The target here is a DUF4314 domain-containing protein from Ruminococcus, and the starting binder is a nanobody. Residue numbers simply run along each chain as shown, not by an antibody numbering scheme. No binding was ever tested in a lab: the structures and the effects on binding all come from model predictions.

Target sequence: MRIPSRNEVESYRSRYPAGTRICCDCMSDDPRPVPPGTTGTVMGVDDMCSIMVSWDNGQGLSLVPGVDSFHVISQEESQSEAHDMGMQL

Starting binder sequence: QVQLVESGGGSVQAGGSLRLSCAASGSISSFAVMAWFRQAPGKGREGVAVIASGTYYADAVKGRFTISQDNAKNTLYLQMNSLKPEDTAMYYCAARKYYRFGYGLLDPSYYSYWGQGTQVTVSS

Computed backbone of the complex, before any changes:
């Protein structure tokens, strides 16, 4: 069992505060992954350094730093994605 | 490439005890979560017990079953006491390498590594 240090957990909490908009780029080693390109909102980071996300597609799987690929959504990227979804709806 | 192999199954009368073992070909300390599942004929695979930072049990087995691991022996155990006929099933060892929030711990979809199973039969 690997348990992250307090410093490690606090580092992730500082980088990914609740409300952060985030995009999943690749969720590897998972039988039902969040698809690449899915966006969501960070709900917090737990004591296992799991980044808890409410995904816009309705999934609730966390991101695992160092395993999953993801990025924080820029203001421009977020506005572009909302516009593209609106046009396609 | 870690493989999981269960042993210790068999036939026992109701009220009896068995201890299941799950040997790993690689280090079990590399897994964030390990668990036991069971599947009776014609039924879905159901969670029995989980070990991670703590332990968790299905209601049907609380107080009768105990999950434990021994990293020096590289083995996961399930001690099964006060066995009942309804405990009859194929028992599977399961593991997940990385902790991920969002699955139920007794949800088989959470686990990526599986053994082939060991049969437990409890006669009345």
């Amino acid at each position: 069992m690997r348990i992250p240090s307090r410093n490690e957990v606090e580092s992730y909490r500082s980088r990914y505060p609740a409300g952060t908009r985030i995009c999943c780029d690749c969720m590897s080693d998972d039988p039902r992954p969040v698809p690449p390109g899915t966006t969501g909102t960070v709900m917090g980071v737990d004591d296992m350094c799991s980044i808890m996300v409410s995904w816009d597609n309705g999934q609730g799987l966390s991101l695992v730093p160092g395993v999953d690929s993801f990025h924080v959504i820029s203001q421009e990227e977020s506005q572009s994605e909302a516009h593209d979804m609106g046009m396609q709806l | 490439q870690v493989q999981l192999v269960e042993s210790g199954g068999g036939s026992v009368q109701a009220g009896g005890s068995l201890r299941l073992s799950c040997a790993a070909s690689g280090s079990i300390s590399s897994f964030a979560v390990m668990a036991w599942f069971r599947q009776a004929p014609g039924k879905g695979r159901e969670g029995v017990a989980v070990i991670a930072s703590g332990t968790y049990y299905a209601d049907a087995v609380k107080g009768r079953f105990t999950i434990s691991q021994d990293n020096a022996k590289n083995t996961l155990y399930l001690q099964m006491n006060s066995l009942k006929p309804e405990d009859t099933a194929m028992y599977y060892c399961a593991a997940r390498k990385y902790y991920r929030f969002g699955y139920g711990l007794l949800d088989p979809s959470y686990y990526s590594y599986w053994g082939q199973g060991t049969q437990v039969t409890v006669s009345s």

The starting design leaned on its long CDR3. In the modelled complex, the binder's Arg100 reached deepest into the contacts: it paired with the target's Asp30 and Asp68 and lay against Met27, Leu61, Ser62 and Val64. Around it, the binder's Arg96 formed a salt bridge with the target's Asp30, Tyr98 covered Val67, Tyr99 covered Met48 and Ser50, and Tyr103 met Asp30 and Leu61. The binder's Phe101 sat on the target's Met52 while its backbone hydrogen-bonded to Ser50 and Ser62. Outside CDR3, only the binder's Ser29 in CDR1 made a notable contact, backbone to backbone with the target's Met1.

Trial 1 introduced Y99F, and what you got was a predicted decline in binding. Tyr99 in CDR3 had covered the target's Met48 and Ser50; the model could not place Phe99 with confidence. The substitution removes only a hydroxyl, so that polar group probably mattered, although the starting contacts showed no hydrogen bond through it. The starting design remained the running best.

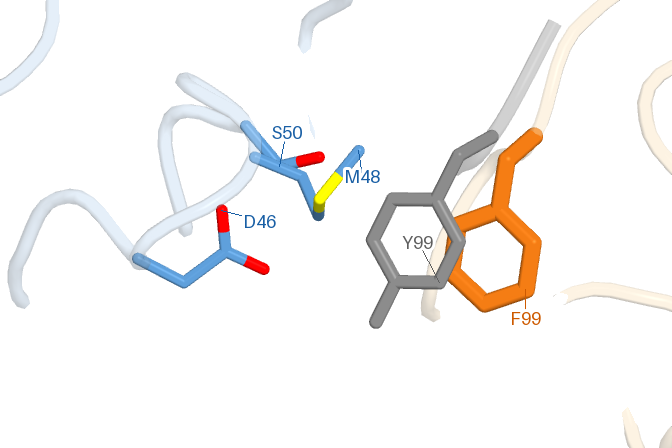
Close-up of Y99F, with the old side chain in gray, the new one in orange and the target's Asp46, Met48 and Ser50 in blue. Each close-up shows one of several predicted models, with close polar atoms joined by dashes; the text goes by what most predictions agree on, which may be fewer bonds.

Trial 2 put R96K, F101N, S109L and S112V in the binder, all in CDR3: likely a better binder than the running best. Lys96 kept a salt bridge to the target's Asp30 and added Asp29. Asn101 still covered Met52 and kept its backbone bond to Ser62, and its side chain now hydrogen-bonded to Asp46. Val112 settled against Asp29 and Asp30, while Leu109 stayed at the edge near Pro31. Ser29 lost its bond to Met1, and Tyr103 lost its bond to Asp30. A polar side chain beside Asp46 may have helped, but the four were not separated. All four were carried forward.

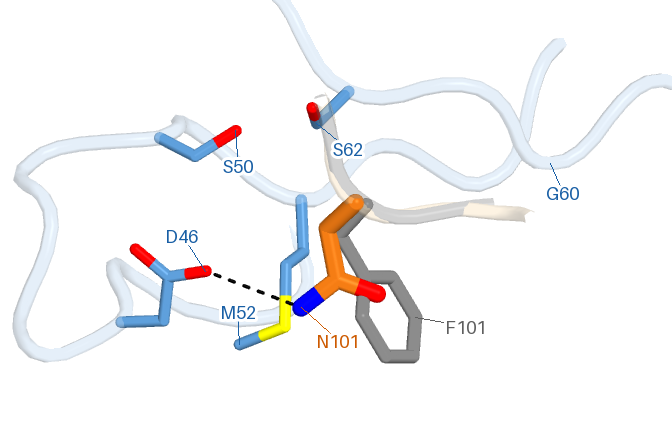
Close-up of F101N beside the target's Asp46, Ser50, Met52 and Ser62.

Trial 3 assessed the R100Y variant, whose predicted binding was far weaker than that of the running best. Arg100 had joined salt bridges to the target's Asp30 and Asp68 with packing on Met27, Leu61, Ser62 and Val64. Tyr100 had no reliable placement. The likeliest reason is charge: tyrosine is neutral and cannot form those salt bridges. The substitution was dropped.

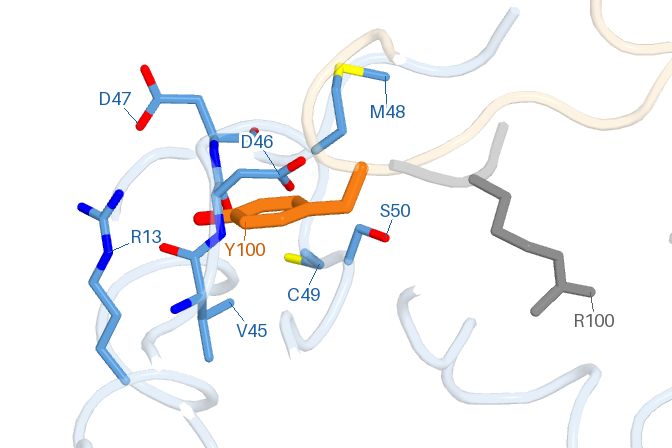
Close-up of R100Y, laid onto the earlier design's pose, near the target's Asp46, Met48 and Ser50.

Trial 4 combined K97M, Y99R, Y103D and L109K. Status: predicted affinity greatly diminished versus the running best. Before the change, Tyr99 held the target's Asp46, Met48 and Ser50, Tyr103 covered Leu61, and Lys97 and Leu109 sat at the margin near Asp29 and Pro31. None of the four new side chains could be positioned with confidence. Y103D set a negative charge near an aspartate-rich surface, a plausible contributor, but nothing here isolates it. None was kept.

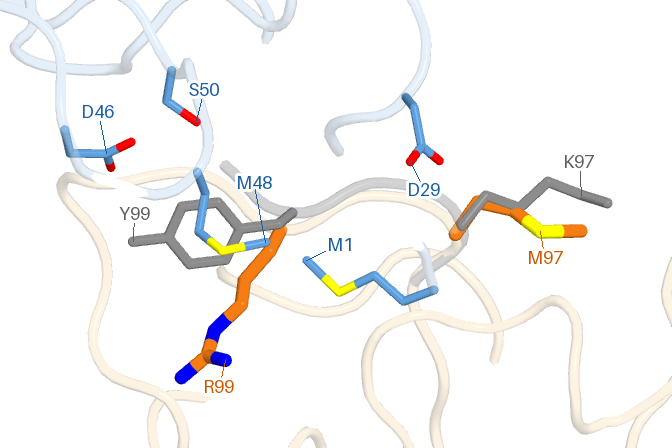
Close-up of Y99R and K97M, with the target's Asp29, Asp46, Met48 and Ser50.

Trial 5 paired Y98R with Y103L, and after them the predicted affinity for the target was far lower. Tyr98 had rested on the target's Asp29 and Val67, with its backbone bonded to Asp29, and Tyr103 had covered Leu61. Neither replacement gave a dependable pose. A charged arginine is probably a poor partner for Val67, though the pair can't be split from this result. The running best stood.

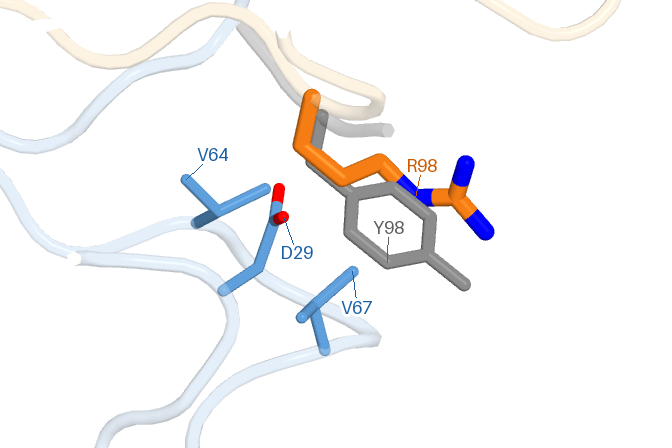
Close-up of Y98R near the target's Asp29, Val64 and Val67.

Trial 6 applied S53T in CDR2 and Y103G in CDR3, and contact with the target was predicted to strengthen. Ser53 had only brushed the target's Met1 and Ile3, whereas Thr53 rested on Met1. Gly103 gave up most of the tyrosine's cover on Leu61. Elsewhere, the binder's Leu109 picked up Arg32, and Lys96 lost its salt bridge to Asp29. Threonine's extra methyl may have helped at Met1, but the two changes came together. Both were carried forward.

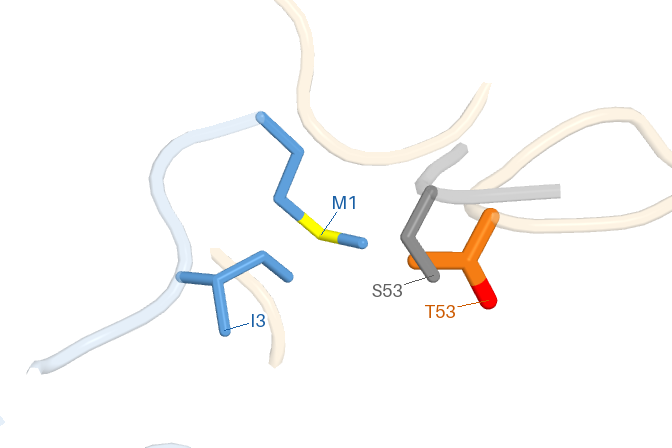
Close-up of S53T beside the target's Met1 and Ile3.

Trial 7 introduced K96H, and the result was a large predicted decline in binding. Lys96 had bonded through its side chain to the backbone of the target's Asp29 and formed a salt bridge with Asp30. His96 found no trustworthy position. Histidine is mostly uncharged at neutral pH, so it likely served the two aspartates less well than lysine. Lys96 stayed.

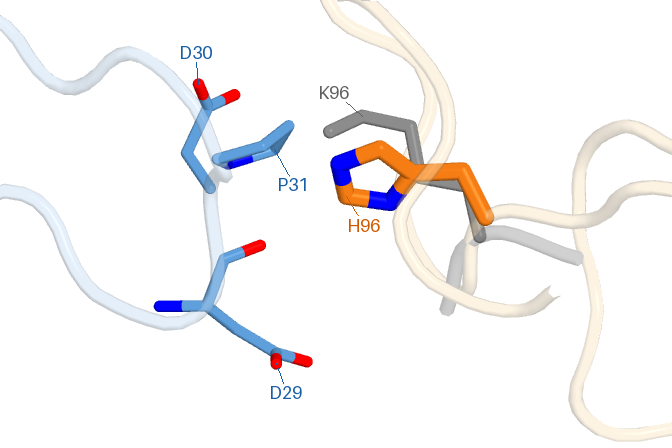
Close-up of K96H near the target's Asp29, Asp30 and Pro31.

Trial 8 put Y99R in the binder on its own: likely a far poorer binder than the running best. Tyr99 had lain on the target's Met48 and Ser50; Arg99 only grazed Ser50 and Val64. The neighbouring Asn101 also lost its cover on Met52 and its backbone bond to Ser50, and Ala32 came off Met1. A charged, flexible chain probably can't replace a tyrosine ring against Met48. Tyr99 was retained.

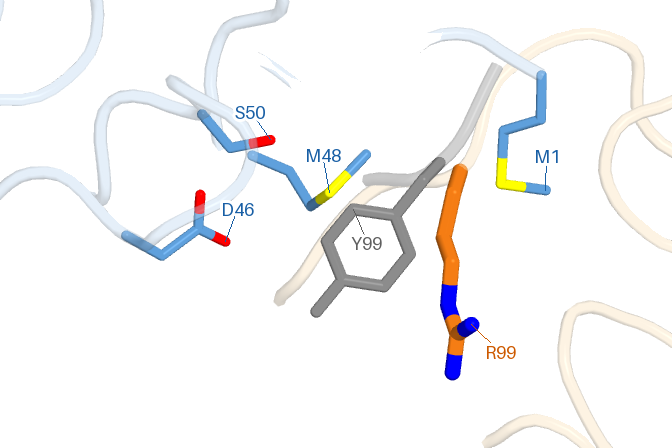
Close-up of Y99R with the target's Met1, Asp46, Met48 and Ser50.

Trial 9 assessed the variant carrying R100W and G102S, and its predicted binding was far weaker than that of the running best. Arg100 had kept its salt bridges to the target's Asp30 and Asp68, its packing, and side-chain bonds to the backbone of Ser28 and Ser62. Gly102 had sat close to Gly60 and Leu61. Neither new residue could be placed securely. Tryptophan is large but uncharged, so it likely could not replace those salt bridges; the share due to G102S is unknown. Both were discarded.

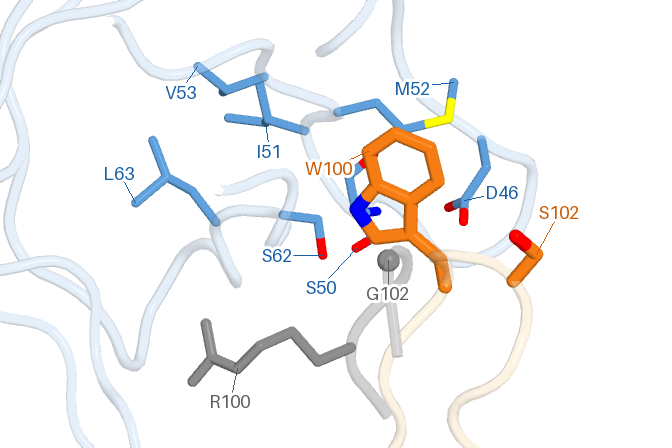
Close-up of R100W and G102S, laid onto the earlier design's pose, near the target's Asp46, Met52 and Ser62.

Trial 10 was G103R. Status: predicted affinity improved over the running best. Gly103 had made only slight contact with the target's Leu61. Arg103 covered Leu61, formed a salt bridge with Asp30 and bonded through its side chain to the backbone of Arg32. Meanwhile Arg100 gave up its own salt bridge to Asp30, and Lys96 regained Asp29. A positive charge close to Asp30 is the probable benefit, and as a lone substitution it can take the credit. Arg103 was carried forward.

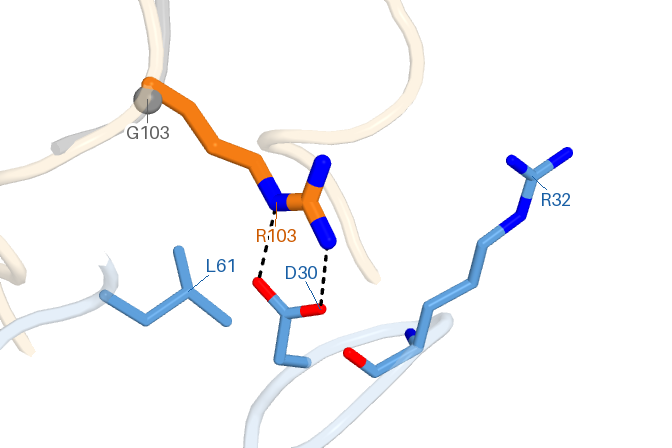
Close-up of G103R with the target's Asp30, Arg32 and Leu61.

Trial 11 brought Y111L and V112W, after which the predicted affinity for the target was far lower. Tyr111 had only skirted the target's Pro31, while Val112 had rested on Asp29 and Asp30. The model was unsure where either new side chain belonged. Tryptophan is much bulkier than valine and may not have fitted there, but the two changes weren't tested apart. Neither was adopted.

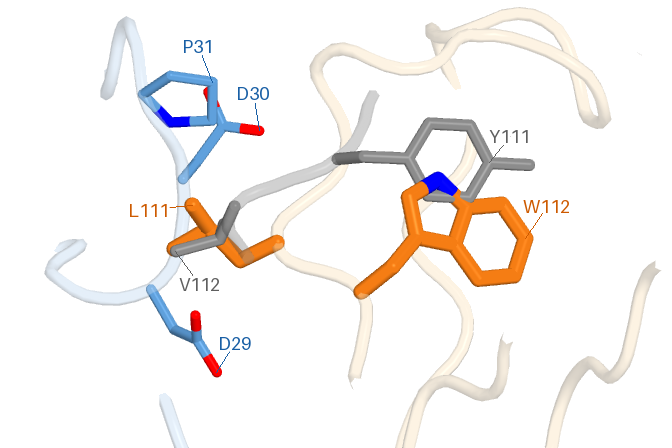
Close-up of Y111L and V112W near the target's Asp29, Asp30 and Pro31.

Trial 12 applied N101S and R103K, and contact with the target was predicted to weaken. Ser101 kept its backbone bonds to the target's Ser62 but lost the side-chain bond to Asp46 and the packing on Met52. Lys103 held on to Asp30 and Leu61 but not to the backbone of Arg32. Serine's shorter side chain probably reached less of the target, though the lysine may share the blame. The running best was unchanged.

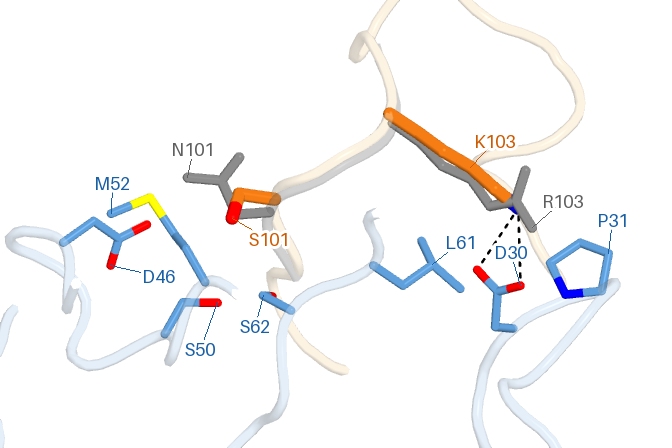
Close-up of N101S and R103K with the target's Asp30, Asp46, Met52 and Leu61.

Trial 13 introduced G102T, with a large predicted decline in binding. Oddly, Thr102 gained contacts, covering the target's Gly60, Leu61 and Ser62 and bonding to the backbone of Ser62. But Arg100 lost its packing on Leu61 and Ser62, and Tyr99 lost its bond to Asp46. Glycine has no side chain, so the added bulk likely disturbed its neighbours. Gly102 was kept.

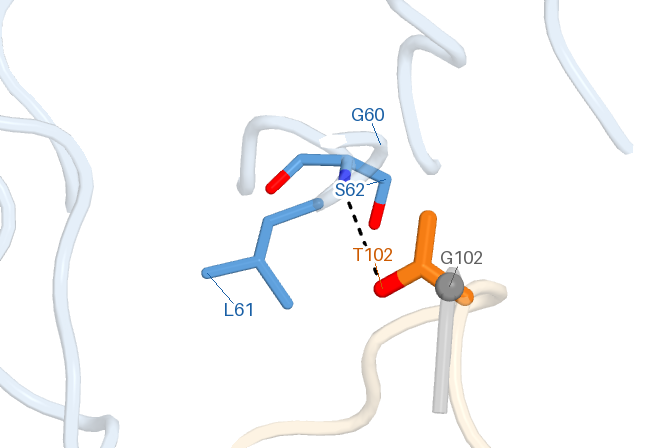
Close-up of G102T beside the target's Gly60, Leu61 and Ser62.

Trial 14 put R100K in the binder: likely a far poorer binder than the running best. Lys100 kept the salt bridge to the target's Asp68, the side-chain bond to the backbone of Ser62, and packing on Leu61 and Ser62. It lost Met27, Val64 and the backbone of Asp29. So charge alone was apparently not enough; arginine's larger side chain probably mattered too. Arg100 stayed.

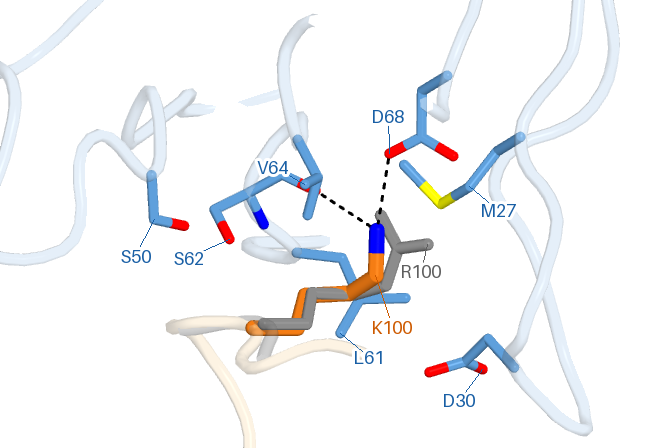
Close-up of R100K with the target's Met27, Leu61, Ser62, Val64 and Asp68.

Trial 15 assessed V33A in CDR1, and its predicted binding was stronger than that of the running best. Neither Val33 nor Ala33 had a steady contact with the target. Elsewhere, Ser29 regained its backbone bond to the target's Met1 and Tyr99 added packing on Asp46, while Lys96 lost Asp30 and Ala32 came off Met1. These mixed shifts don't clearly explain the gain. Ala33 was carried forward.

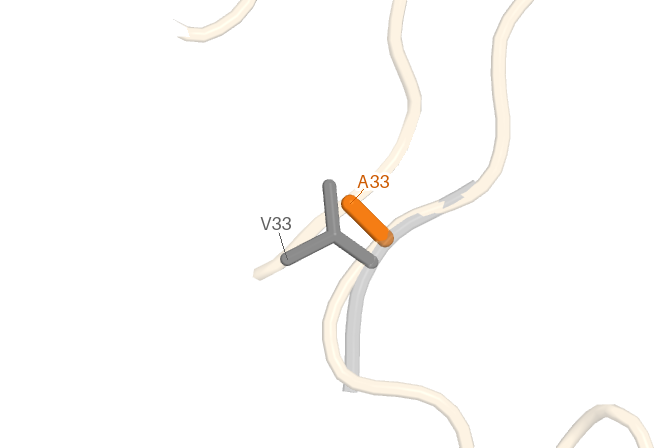
Close-up of V33A, with no target residue close enough to be drawn.

Trial 16 combined N101F and R103Y, returning both positions to their starting residues. Status: predicted affinity greatly diminished versus the running best. Phe101 still covered the target's Met52 and kept its backbone bonds to Ser62, but lost the bond to Asp46. Tyr103 exchanged a salt bridge with Asp30 for a hydrogen bond. Lys96 and Arg100 both gained salt bridges to Asp30, yet that did not rescue the prediction. Losing polar and charged side chains near the aspartates is a likely cause, shared between the two. Neither was kept.

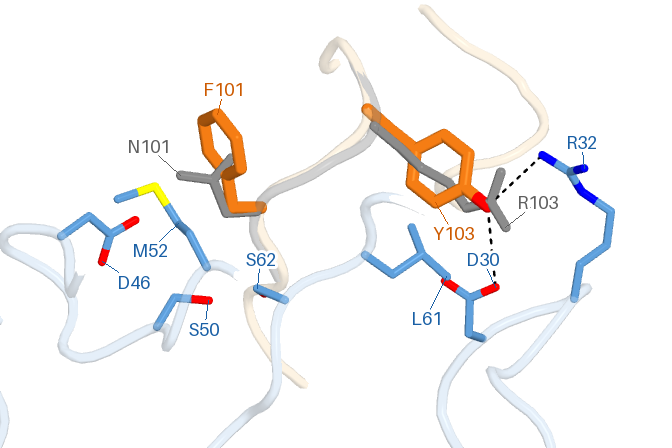
Close-up of N101F and R103Y with the target's Asp30, Asp46, Met52 and Leu61.

The overall best was therefore the design from trial 15, carrying V33A, S53T, R96K, F101N, Y103R, S109L and S112V relative to the start. It was predicted to bind far better than the starting design.

Final binder sequence: QVQLVESGGGSVQAGGSLRLSCAASGSISSFAAMAWFRQAPGKGREGVAVIATGTYYADAVKGRFTISQDNAKNTLYLQMNSLKPEDTAMYYCAAKKYYRNGRGLLDPLYYVYWGQGTQVTVSS

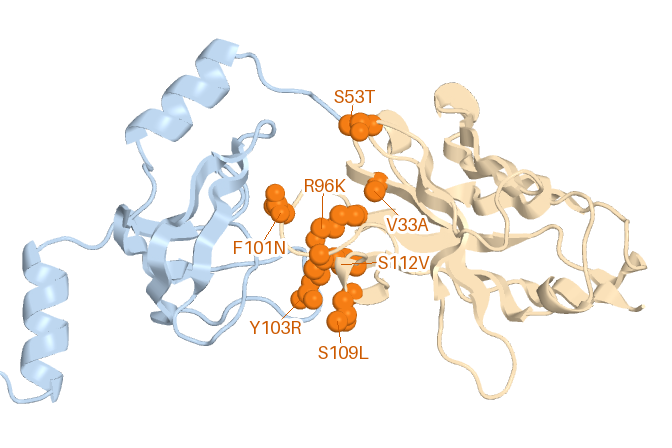
The whole final complex, with the target in pale blue, the binder in pale orange and the side chains that differ from the start as orange spheres.

So what does this target want from a binder? The predictions favor a CDR3 that brings positive charge to the target's aspartates. Position 100 wants arginine: lysine kept the charge and still fell far behind, as did tyrosine and, alongside G102S, tryptophan. Position 96 suits lysine, and histidine should be avoided. Position 103 favors arginine, which beat glycine in a clean comparison.

Position 99 wants an intact tyrosine over Met48 and Ser50, since both phenylalanine and arginine lost ground there. Tyrosine also looks right at 98, though its only test came with another change. Asparagine at 101 fits between Asp46 and Met52, but every test there included other substitutions. Keep glycine at 102, where threonine alone was costly despite adding contacts. Valine at 112 and threonine at 53 are reasonable choices, each supported only as part of a group, and alanine at 33 helped for reasons the contacts don't show.

Be wary of bulk at 102 and perhaps 112, of uncharged replacements at 100, and probably of negative charge near Asp29 and Asp30. And don't judge a substitution by its new contacts alone: check what its neighbours lose.